The target is a lysozyme inhibitor LprI-like N-terminal domain-containing protein from Gammaproteobacteria: MNFMTKTTLALLATSGLAAALISPLANAAHPSFDCAKATHEAEQLICKDAELAELDQRLAELYATLMKHTPASQQGALKTEQRGWVKGRNDCWKSDDQRGCIKAEYRSRIKELKDR

The starting binder is an antibody Fv: VH: EVQLVESGPALVKPTQTLTLTCSFSGFSLSTSNTVISWIRQPPGKALEWLALIIDIRGRDYITYSSSLKTRLTISKDTSKSQVVLTMTNMDPVDTATYYCARMDTSLPGGALGLDLWGRGTLVTVSS VL: QPVLTQPPSASGTPGQRVTISCSGSSSNIGDYDISWYQQVPGTAPKLLIYGDNNRPSGVPDRFSGSKSATSASLAISGLQSEDEADYYCAATPKEDLDGPVFGGGTKLTVL

Predicted complex (target, then binder):
């Protein structure tokens, strides 16, 4: 996960000359998956919601770290766990409160992975 | 010994609901991230995947074949070491051998393969 | 989901190399892991190849698999009479919890 635009102010600069009119470009959180290819309703919501995208980034970092420290013989099972969790997150489209459902899924999964 | 055995009625009438049971031994769904799938094969025809279930840390995750999902329900009964498939509104075209099978989750790269199959059970749908 | 097309039949003589193709419906078969199953008539299928080109324990190395962007192949070298069976390719998404989509199957005859 990369925050390049967050730490680099310069490239956009309408030439310093317009400094007074340029709002700081908020470096919106970006989820770990490709939003241009997101066709699932839940994924589309994550892509346009900064808080959910930030939760996704945190989860992706935890998962990547856990995978690195998982013995090779167990990595397949961990990947299958994550596939199951993503399926459960995306099933939140069935909820009356899709956003709240997705947020709860992220918070619960982040806590679970941290306890490992 | 790791085994899967399918059971259910050999004959079902059109419009009835089919209930199939996969009984397994030699492993636990709740502790192994084991995926159980149902697959069917009409006589002389190709294999068709129907549904899967996995128990991860006490929560079930389920996926159905998109073409049949309105007719299928899969569940588990951990106390009996069973997975149950229900298929509603049976029709003669649903005549097939029905298999339960395990998807191995330990394969390198996280690949999924149906590495253990039951013998299958033939279900005939006829008036 | 891809539609997987296999030739309905294939044949060879003992000792020959036979290739069975599995063509995807579009350019996205690359997002799928390909597996192959052998089914001797009257028996359940047996896993031959997983993850495009890997053999489970107990499968002879004369069975091999390969995959391109739109198709996959099973090759059987040193063909033997016991290889006479139906062969199915299957595509499973790499990143989703979903089941395989099977090809139509190929009946291999050993002449």
């Amino acid at each position: 996960m990369n925050f390049m635009t967050k730490t680099t102010l310069a490239l956009l600069a309408t030439s310093g000359l317009a400094a007074a009119l340029i709002s700081p470009l908020a470096n919106a959180a970006h989820p770990s998956f490709d939003c241009a290819k997101a066709t699932h309703e839940a994924e589309q919501l994550i892509c346009k919601d900064a808080e959910l995208a930030e939760l996704d980034q945190r989860l992706a970092e935890l998962y990547a770290t856990l995978m690195k420290h998982t013995p090779a013989s167990q990595q397949g099972a961990l990947k299958t766990e994550q596939r199951g969790w993503v399926k459960g997150r995306n099933d939140c489209w069935k909820s009356d409160d899709q956003r709240g459902c997705i947020k709860a899924e992220y918070r619960s999964r982040i806590k679970e992975l941290k306890d490992r | 010994e790791v085994q899967l055995v399918e059971s259910g009625p050999a004959l079902v009438k059109p419009t009835q609901t089919l209930t199939l049971t996969c009984s397994f031994s030699g492993f636990s769904l709740s502790t192994s991230n084991t995926v159980i799938s149902w697959i069917r094969q009409p006589p002389g025809k190709a294999l068709e995947w129907l549904a899967l279930i996995i128990d991860i840390r006490g929560r079930d995750y389920i996926t159905y074949s998109s073409s049949l999902k309105t007719r299928l329900t899969i569940s588990k009964d951990t106390s009996k070491s069973q997975v149950v498939l229900t298929m509603t509104n049976m029709d003669p075209v649903d005549t097939a051998t029905y298999y339960c099978a395990r998807m191995d989750t330990s394969l390198p790269g996280g690949a999924l393969g149906l590495d253990l199959w039951g013998r299958g059970t033939l279900v005939t749908v006829s008036s | 989901q891809p539609v997987l097309t296999q030739p309905p039949s294939a044949s060879g003589t003992p000792g020959q190399r036979v290739t069975i193709s599995c063509s995807g419906s579009s350019s996205n078969i690359g997002d799928y892991d390909i597996s192959w199953y052998q089914q001797v008539p009257g028996t359940a299928p047996k896993l031959l190849i997983y993850g495009d080109n890997n053999r489970p324990s107990g499968v002879p190395d004369r069975f091999s698999g390969s995959k391109s962007a739109t198709s996959a192949s099973l090759a059987i070298s040193g063909l033997q009479s016991e290889d006479e069976a139906d062969y199915y390719c299957a595509a499973t998404p790499k990143e989703d919890l979903d089941g395989p989509v099977f090809g139509g199957g190929t009946k291999l005859t050993v002449l």

The site is largely helical, centered on target residues Ala77 to Gly88, with Glu105 and Glu112 alongside. Heavy-chain loops CDR-H2 and CDR-H3 meet it together with light-chain CDR-L3. Numbering runs sequentially along each chain, not by an antibody scheme. However plausible they look, all structures and binding effects here are computed, not measured.

## Heavy-chain G110S

Q: Would heavy-chain G110S bind any differently from the starting design?

A: Yes, it is predicted to bind far more weakly. Serine keeps the backbone hydrogen bond to target Arg83 and now rests against target Lys79, which loses its salt bridge to light-chain Glu95. The added side chain may disturb that lysine.

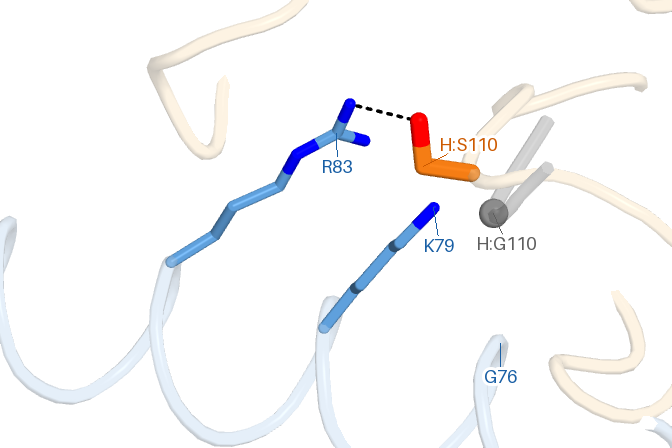
Heavy-chain G110S, with the old residue gray, the new one orange, and target Gly76, Lys79 and Arg83 blue. Throughout, dashed lines are the polar contacts of just the one model drawn; the discussion ignores those that don't recur across predictions.

## Heavy-chain T105S

Q: Should heavy-chain T105S be considered a downgrade?

A: No, it is a predicted upgrade, and it is carried forward. Serine lacks threonine's methyl group but keeps both the backbone hydrogen bond with target Ala77 and the contact with target Thr80. Elsewhere, light-chain Asp31 gains a salt bridge to target Lys37, and light-chain Leu97 reaches target Lys87. Perhaps the smaller residue lets the antibody settle better.

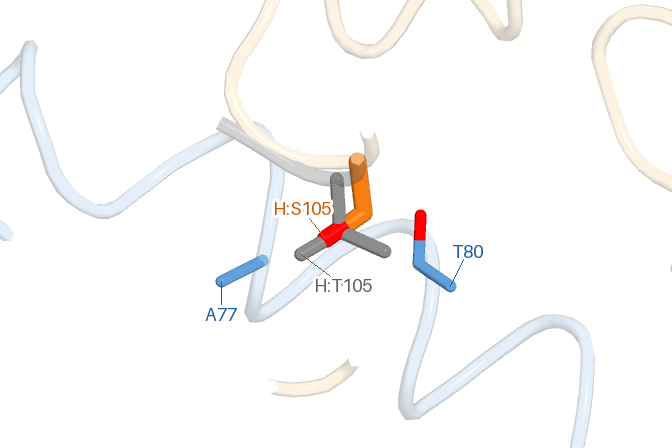
Heavy-chain T105S beside target Ala77 and Thr80.

## Heavy-chain Y61W/G109R

Q: Does heavy-chain Y61W/G109R make the binder less sticky than the best design so far?

A: Yes, far less sticky in the prediction. Heavy-chain Tyr61 lies against target Gly84, Trp85 and Gly88, where the glycines leave room for a flat ring, while heavy-chain Gly109 only grazes target Lys79. Either larger replacement might crowd the interface, but the variant cannot be placed reliably.

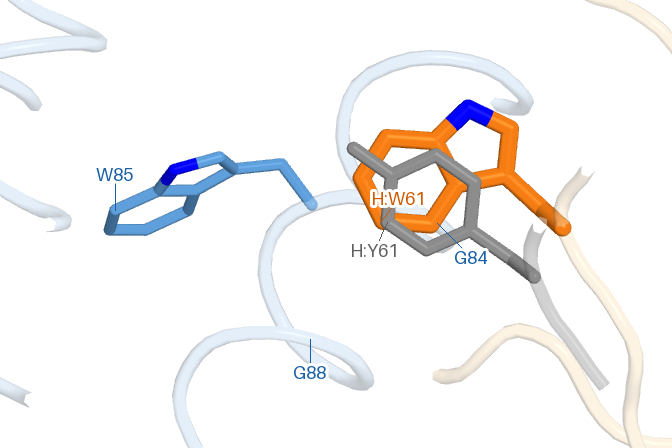
Heavy-chain Y61W with target Gly84, Trp85 and Gly88.

## Heavy-chain I56L/G110Y

Q: Good or bad for binding: heavy-chain I56L/G110Y?

A: Very bad, as modelled. The leucine preserves contact with target Glu81. The tyrosine keeps the backbone bond to target Arg83, hydrogen-bonds to target Gln75 and leans on target Gly76 and Lys79, while light-chain Leu97 leaves target Lys87. Together with G110S, this suggests a preference for glycine, though I56L may share the blame.

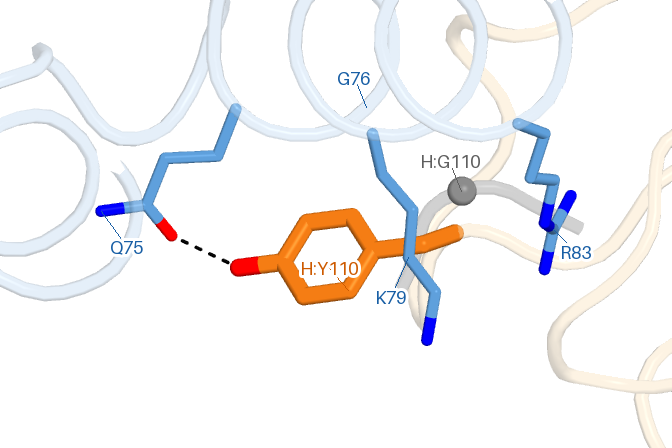
Heavy-chain G110Y among target Gln75, Gly76, Lys79 and Arg83.

## Light-chain D33E

Q: Would light-chain D33E alter binding?

A: Yes, it is expected to weaken it. Neither acid touches the target steadily, yet the salt bridge between light-chain Glu95 and target Lys79 disappears. The longer side chain presumably acts indirectly.

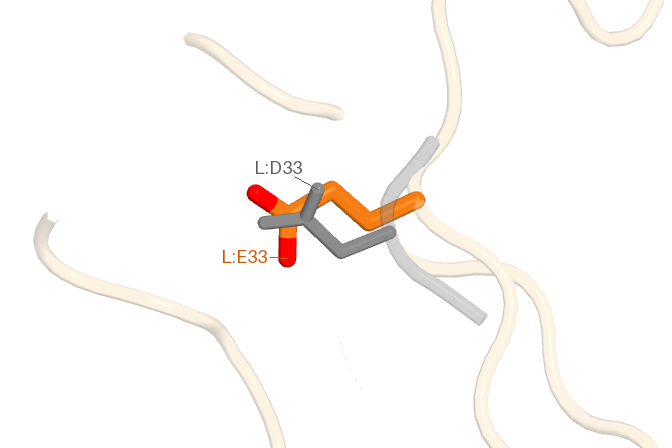
Light-chain D33E, with no target residue near enough to draw.

## Heavy-chain M103E / light-chain D96I

Q: Is heavy-chain M103E / light-chain D96I a step down?

A: No, it is a computed step up, and both changes stay. Where the aspartate only brushes target Arg83, the isoleucine bonds to it through its backbone and settles against target Val86 and Lys87, whose hydrocarbon portions suit a nonpolar neighbor. The new glutamate scarcely reaches target Arg83.

Light-chain Pro93 and Leu97 also gain backbone bonds to that arginine as heavy-chain Gly110 loses its own, and heavy-chain Ser105 trades its bond with target Ala77 for one to target Thr80. Neither change can take the credit alone.

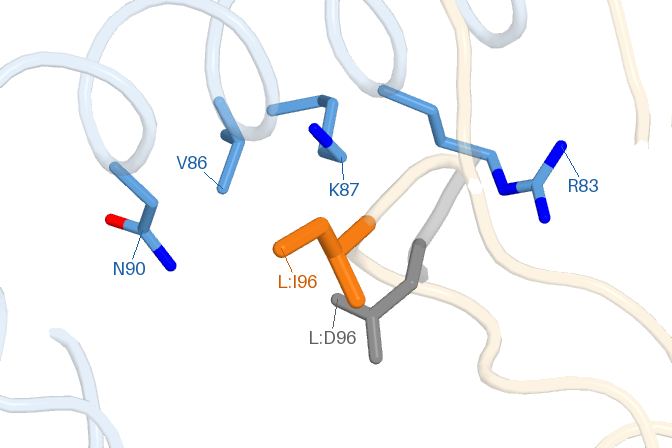
Light-chain D96I with target Arg83, Val86, Lys87 and Asn90.

## Heavy-chain R59Y / light-chain T92K

Q: With heavy-chain R59Y / light-chain T92K, does the binder become less sticky?

A: Yes, its predicted grip is much weaker. Tyrosine cannot replace the arginine's salt bridge to target Glu105, and the new lysine merely skims target Arg107. The antibody shifts, separating heavy-chain Arg57 from target Glu81 and Glu112 and breaking the bond from heavy-chain Asn33 to target Ala77.

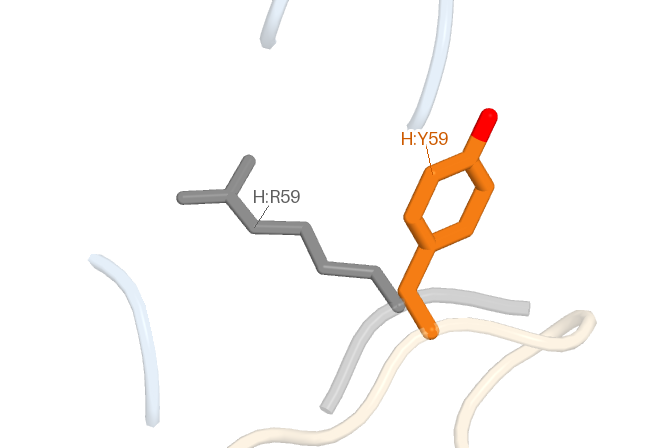
Heavy-chain R59Y, with the old binder laid onto the new pose and no target residue close enough to draw.

## Heavy-chain Y61N / light-chain K94F

Q: Is heavy-chain Y61N / light-chain K94F good or bad for binding?

A: Very bad, by prediction. Asparagine removes the ring covering target Gly84, Trp85 and Gly88, while phenylalanine replaces a lysine whose backbone bonds to target Arg83. Either could matter, but no trustworthy bound structure emerges to show which.

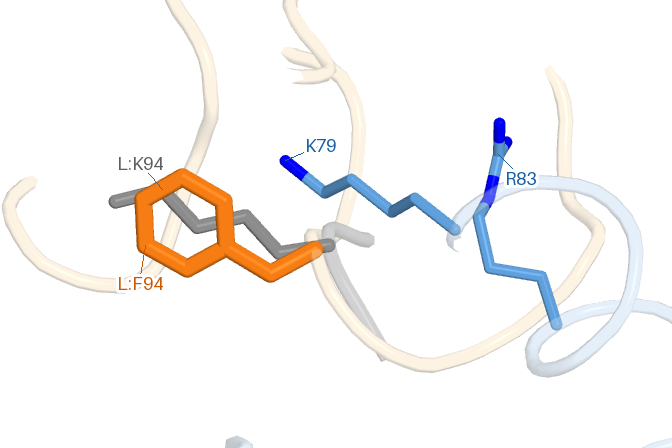
Light-chain K94F with target Lys79 and Arg83.

## Heavy-chain I56V/S105L

Q: Would heavy-chain I56V/S105L bind any differently from the best design so far?

A: Yes, far more weakly, as computed. Valine still meets target Glu81. Leucine spreads over target Gly76, Ala77 and Thr80 but has no hydroxyl to bond with that threonine. Despite extra packing elsewhere, heavy-chain Asn33 and Ile62 lose their hydrogen bonds to target Ala77 and Lys87, respectively. Trading those bonds for bulk may be the problem.

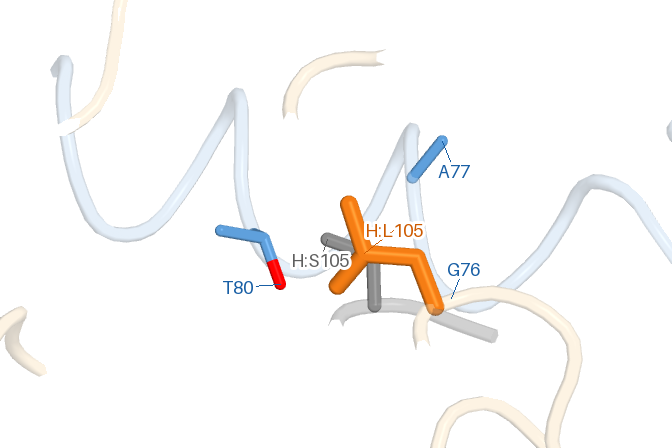
Heavy-chain S105L against target Gly76, Ala77 and Thr80.

## Heavy-chain R59D / light-chain I96G

Q: Should heavy-chain R59D / light-chain I96G count as a downgrade?

A: Yes, a large predicted downgrade. Aspartate reverses the charge that pairs with target Glu105, and glycine removes the side chain resting on target Val86 and Lys87. Both are plausible costs, though the variant's placement is too uncertain to confirm either.

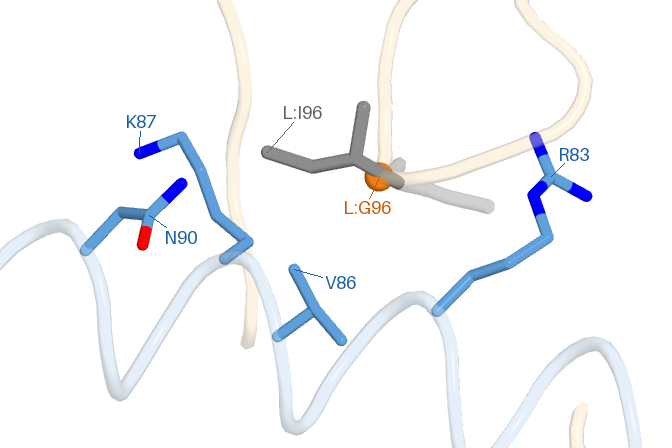
Light-chain I96G with target Arg83, Val86, Lys87 and Asn90.

## Heavy-chain L112E

Q: Does heavy-chain L112E make the binder less sticky?

A: No, it is modelled as about equally sticky, and the leucine stays. Glutamate keeps the packing against target Arg83 and adds salt bridges to it and to target Lys79. The cost of stripping water from these charges may cancel their attraction.

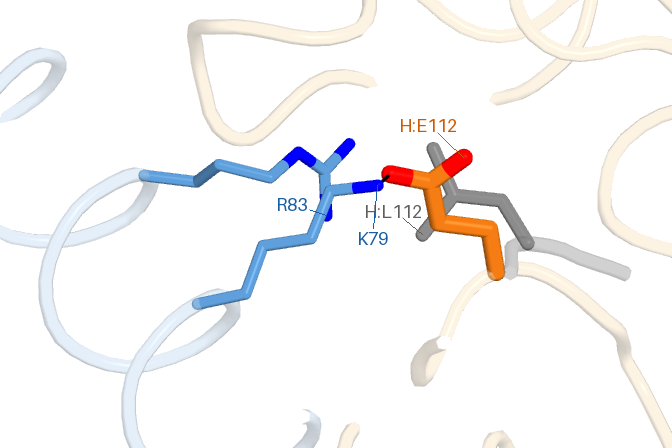
Heavy-chain L112E beside target Lys79 and Arg83.

## Heavy-chain N33L/L112I

Q: Good or bad for binding: heavy-chain N33L/L112I?

A: Good, according to the prediction, and this becomes the best design so far. The new leucine exchanges asparagine's hydrogen bond to the backbone of target Ala77 for packing against that residue and target Glu81. The isoleucine maintains contact with target Arg83, which now forms a salt bridge with heavy-chain Glu103, while heavy-chain Tyr61 slips off target Trp85. The new packing and charge pairing may both help, but the changes are not tested separately.

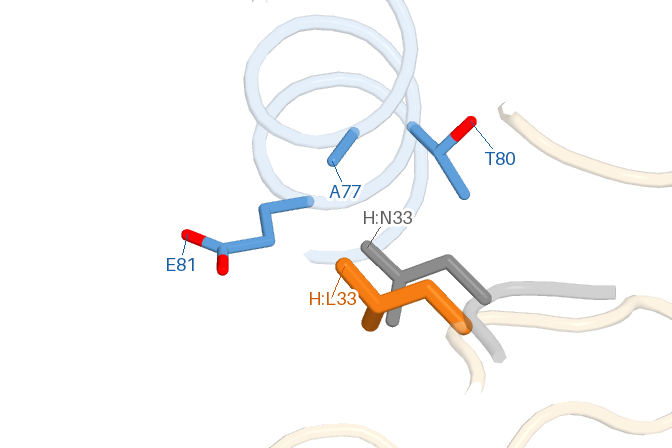
Heavy-chain N33L with target Ala77, Thr80 and Glu81.

## Heavy-chain R57L / light-chain L97G

Q: Would heavy-chain R57L / light-chain L97G make a difference to binding?

A: Yes, binding is expected to be far weaker. The variant gives up the arginine paired with target Glu112 and the leucine lying over target Arg83 and Gly84. Glycine might also loosen CDR-L3, but without a dependable bound structure that remains a guess.

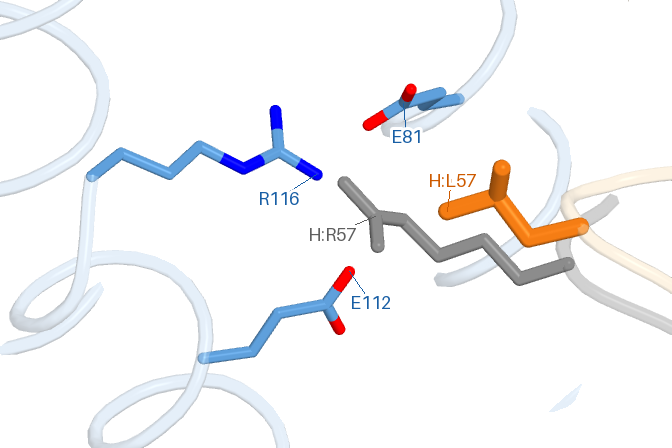
Heavy-chain R57L laid onto the earlier design's pose, with target Glu81, Glu112 and Arg116.

## Light-chain I96L/L97K

Q: Is light-chain I96L/L97K a downgrade?

A: Yes, a steep one in the prediction. The new leucine touches target Arg83 instead of Val86 and Lys87, and the lysine pairs with target Glu43, which also has like-charged light-chain Glu95 nearby. Both changed positions and light-chain Pro93 lose their backbone bonds to target Arg83. The new salt bridge appears to be poor compensation.

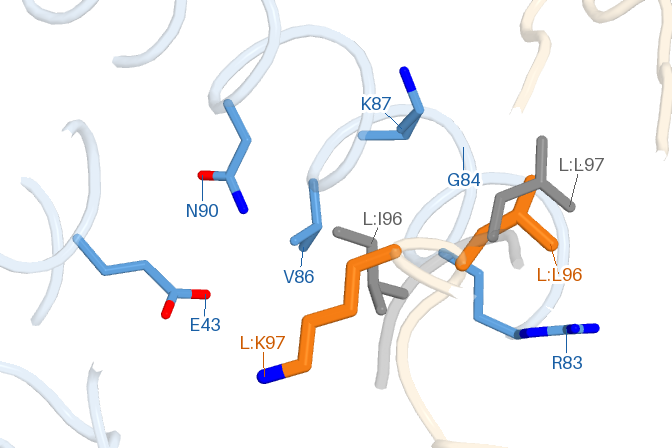
Light-chain I96L/L97K with target Glu43, Arg83, Gly84, Val86 and Lys87.

## Heavy-chain I112V

Q: With heavy-chain I112V, is the binder less sticky?

A: No, computed stickiness is about the same, and isoleucine is retained. The shorter valine hardly reaches target Arg83, suggesting that close packing from this position contributes little.

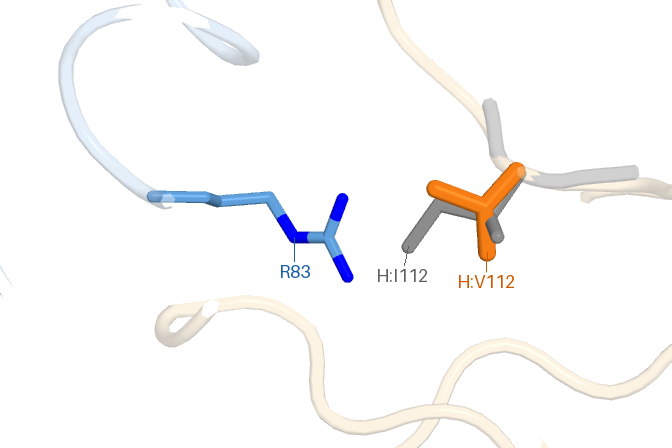
Heavy-chain I112V beside target Arg83.

## Heavy-chain R57N

Q: Is heavy-chain R57N good or bad for binding?

A: Neither, as predicted, so the arginine stays. Asparagine gives up the salt bridge to target Glu112 but also removes a positive charge near target Arg116, and these effects may offset each other. Heavy-chain Ser105 loses its bond to target Thr80 without evident cost. This casts suspicion on light-chain L97G in the earlier pair, although leucine and asparagine need not behave alike at heavy-chain position 57.

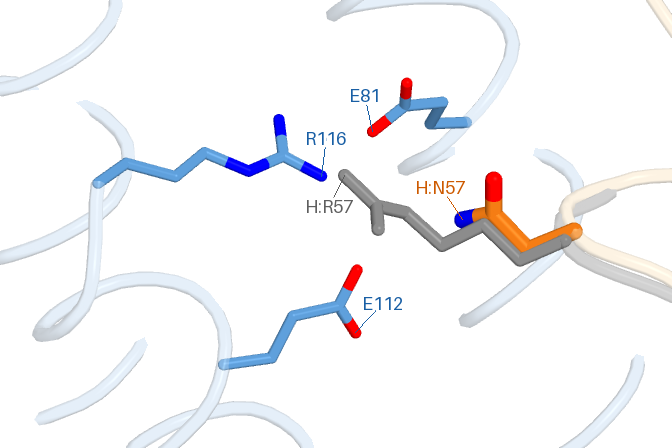
Heavy-chain R57N with target Glu81, Glu112 and Arg116.

## Heavy-chain I56Y / light-chain D31Y

Q: Would heavy-chain I56Y / light-chain D31Y bind any differently?

A: Yes, it is predicted to bind far more weakly. The heavy-chain tyrosine adds hydrogen bonds to target Glu81, Glu112 and Arg116, while the light-chain tyrosine reduces a salt bridge with target Lys37 to a hydrogen bond. Light-chain Pro93 and Lys94 release target Arg83, and light-chain Ile96 leaves target Lys87. Those losses seem to outweigh the gains.

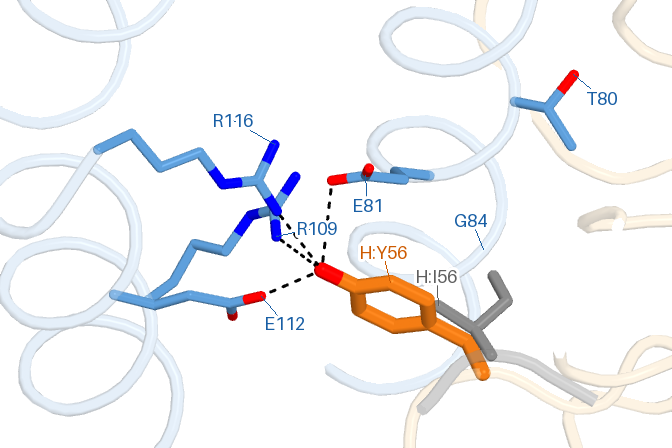
Heavy-chain I56Y with target Glu81, Glu112, Arg116 and their neighbors.

## What this target wants

The overall best design combines heavy-chain N33L/M103E/T105S/L112I with light-chain D96I. It has a confidently modelled interface and is predicted to bind far better than the start.

Its sequence is: VH: EVQLVESGPALVKPTQTLTLTCSFSGFSLSTSLTVISWIRQPPGKALEWLALIIDIRGRDYITYSSSLKTRLTISKDTSKSQVVLTMTNMDPVDTATYYCAREDSSLPGGAIGLDLWGRGTLVTVSS VL: QPVLTQPPSASGTPGQRVTISCSGSSSNIGDYDISWYQQVPGTAPKLLIYGDNNRPSGVPDRFSGSKSATSASLAISGLQSEDEADYYCAATPKEILDGPVFGGGTKLTVL

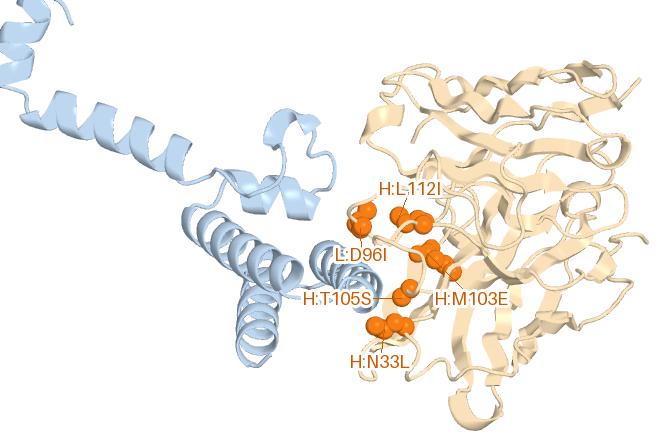
The final complex, with the target pale blue, the binder pale orange and the changed side chains as orange spheres.

The predictions favor a binder that surrounds target Arg83, using backbone hydrogen bonds from light-chain Pro93, Lys94, Ile96 and Leu97 and an acid at heavy-chain position 103. Around that center they favor nonpolar packing: light-chain Ile96 on target Val86 and Lys87, light-chain Leu97 on target Arg83 and Gly84, and heavy-chain Leu33 and Ile56 on target Glu81. Small residues suit CDR-H3, with serine at heavy-chain position 105 and glycine at 110.

They also support keeping heavy-chain Tyr61 over the target's glycines, heavy-chain Arg59 opposite target Glu105 and light-chain Asp31 opposite target Lys37, though this evidence, like that for the nonpolar residues, comes from paired changes. Heavy-chain position 112 accepts varied side chains, and heavy-chain position 57 tolerates asparagine.

The predictions disfavor added bulk at the small CDR-H3 positions, lengthening light-chain Asp33, and new contacts that come at the expense of CDR-L3's backbone hold on target Arg83.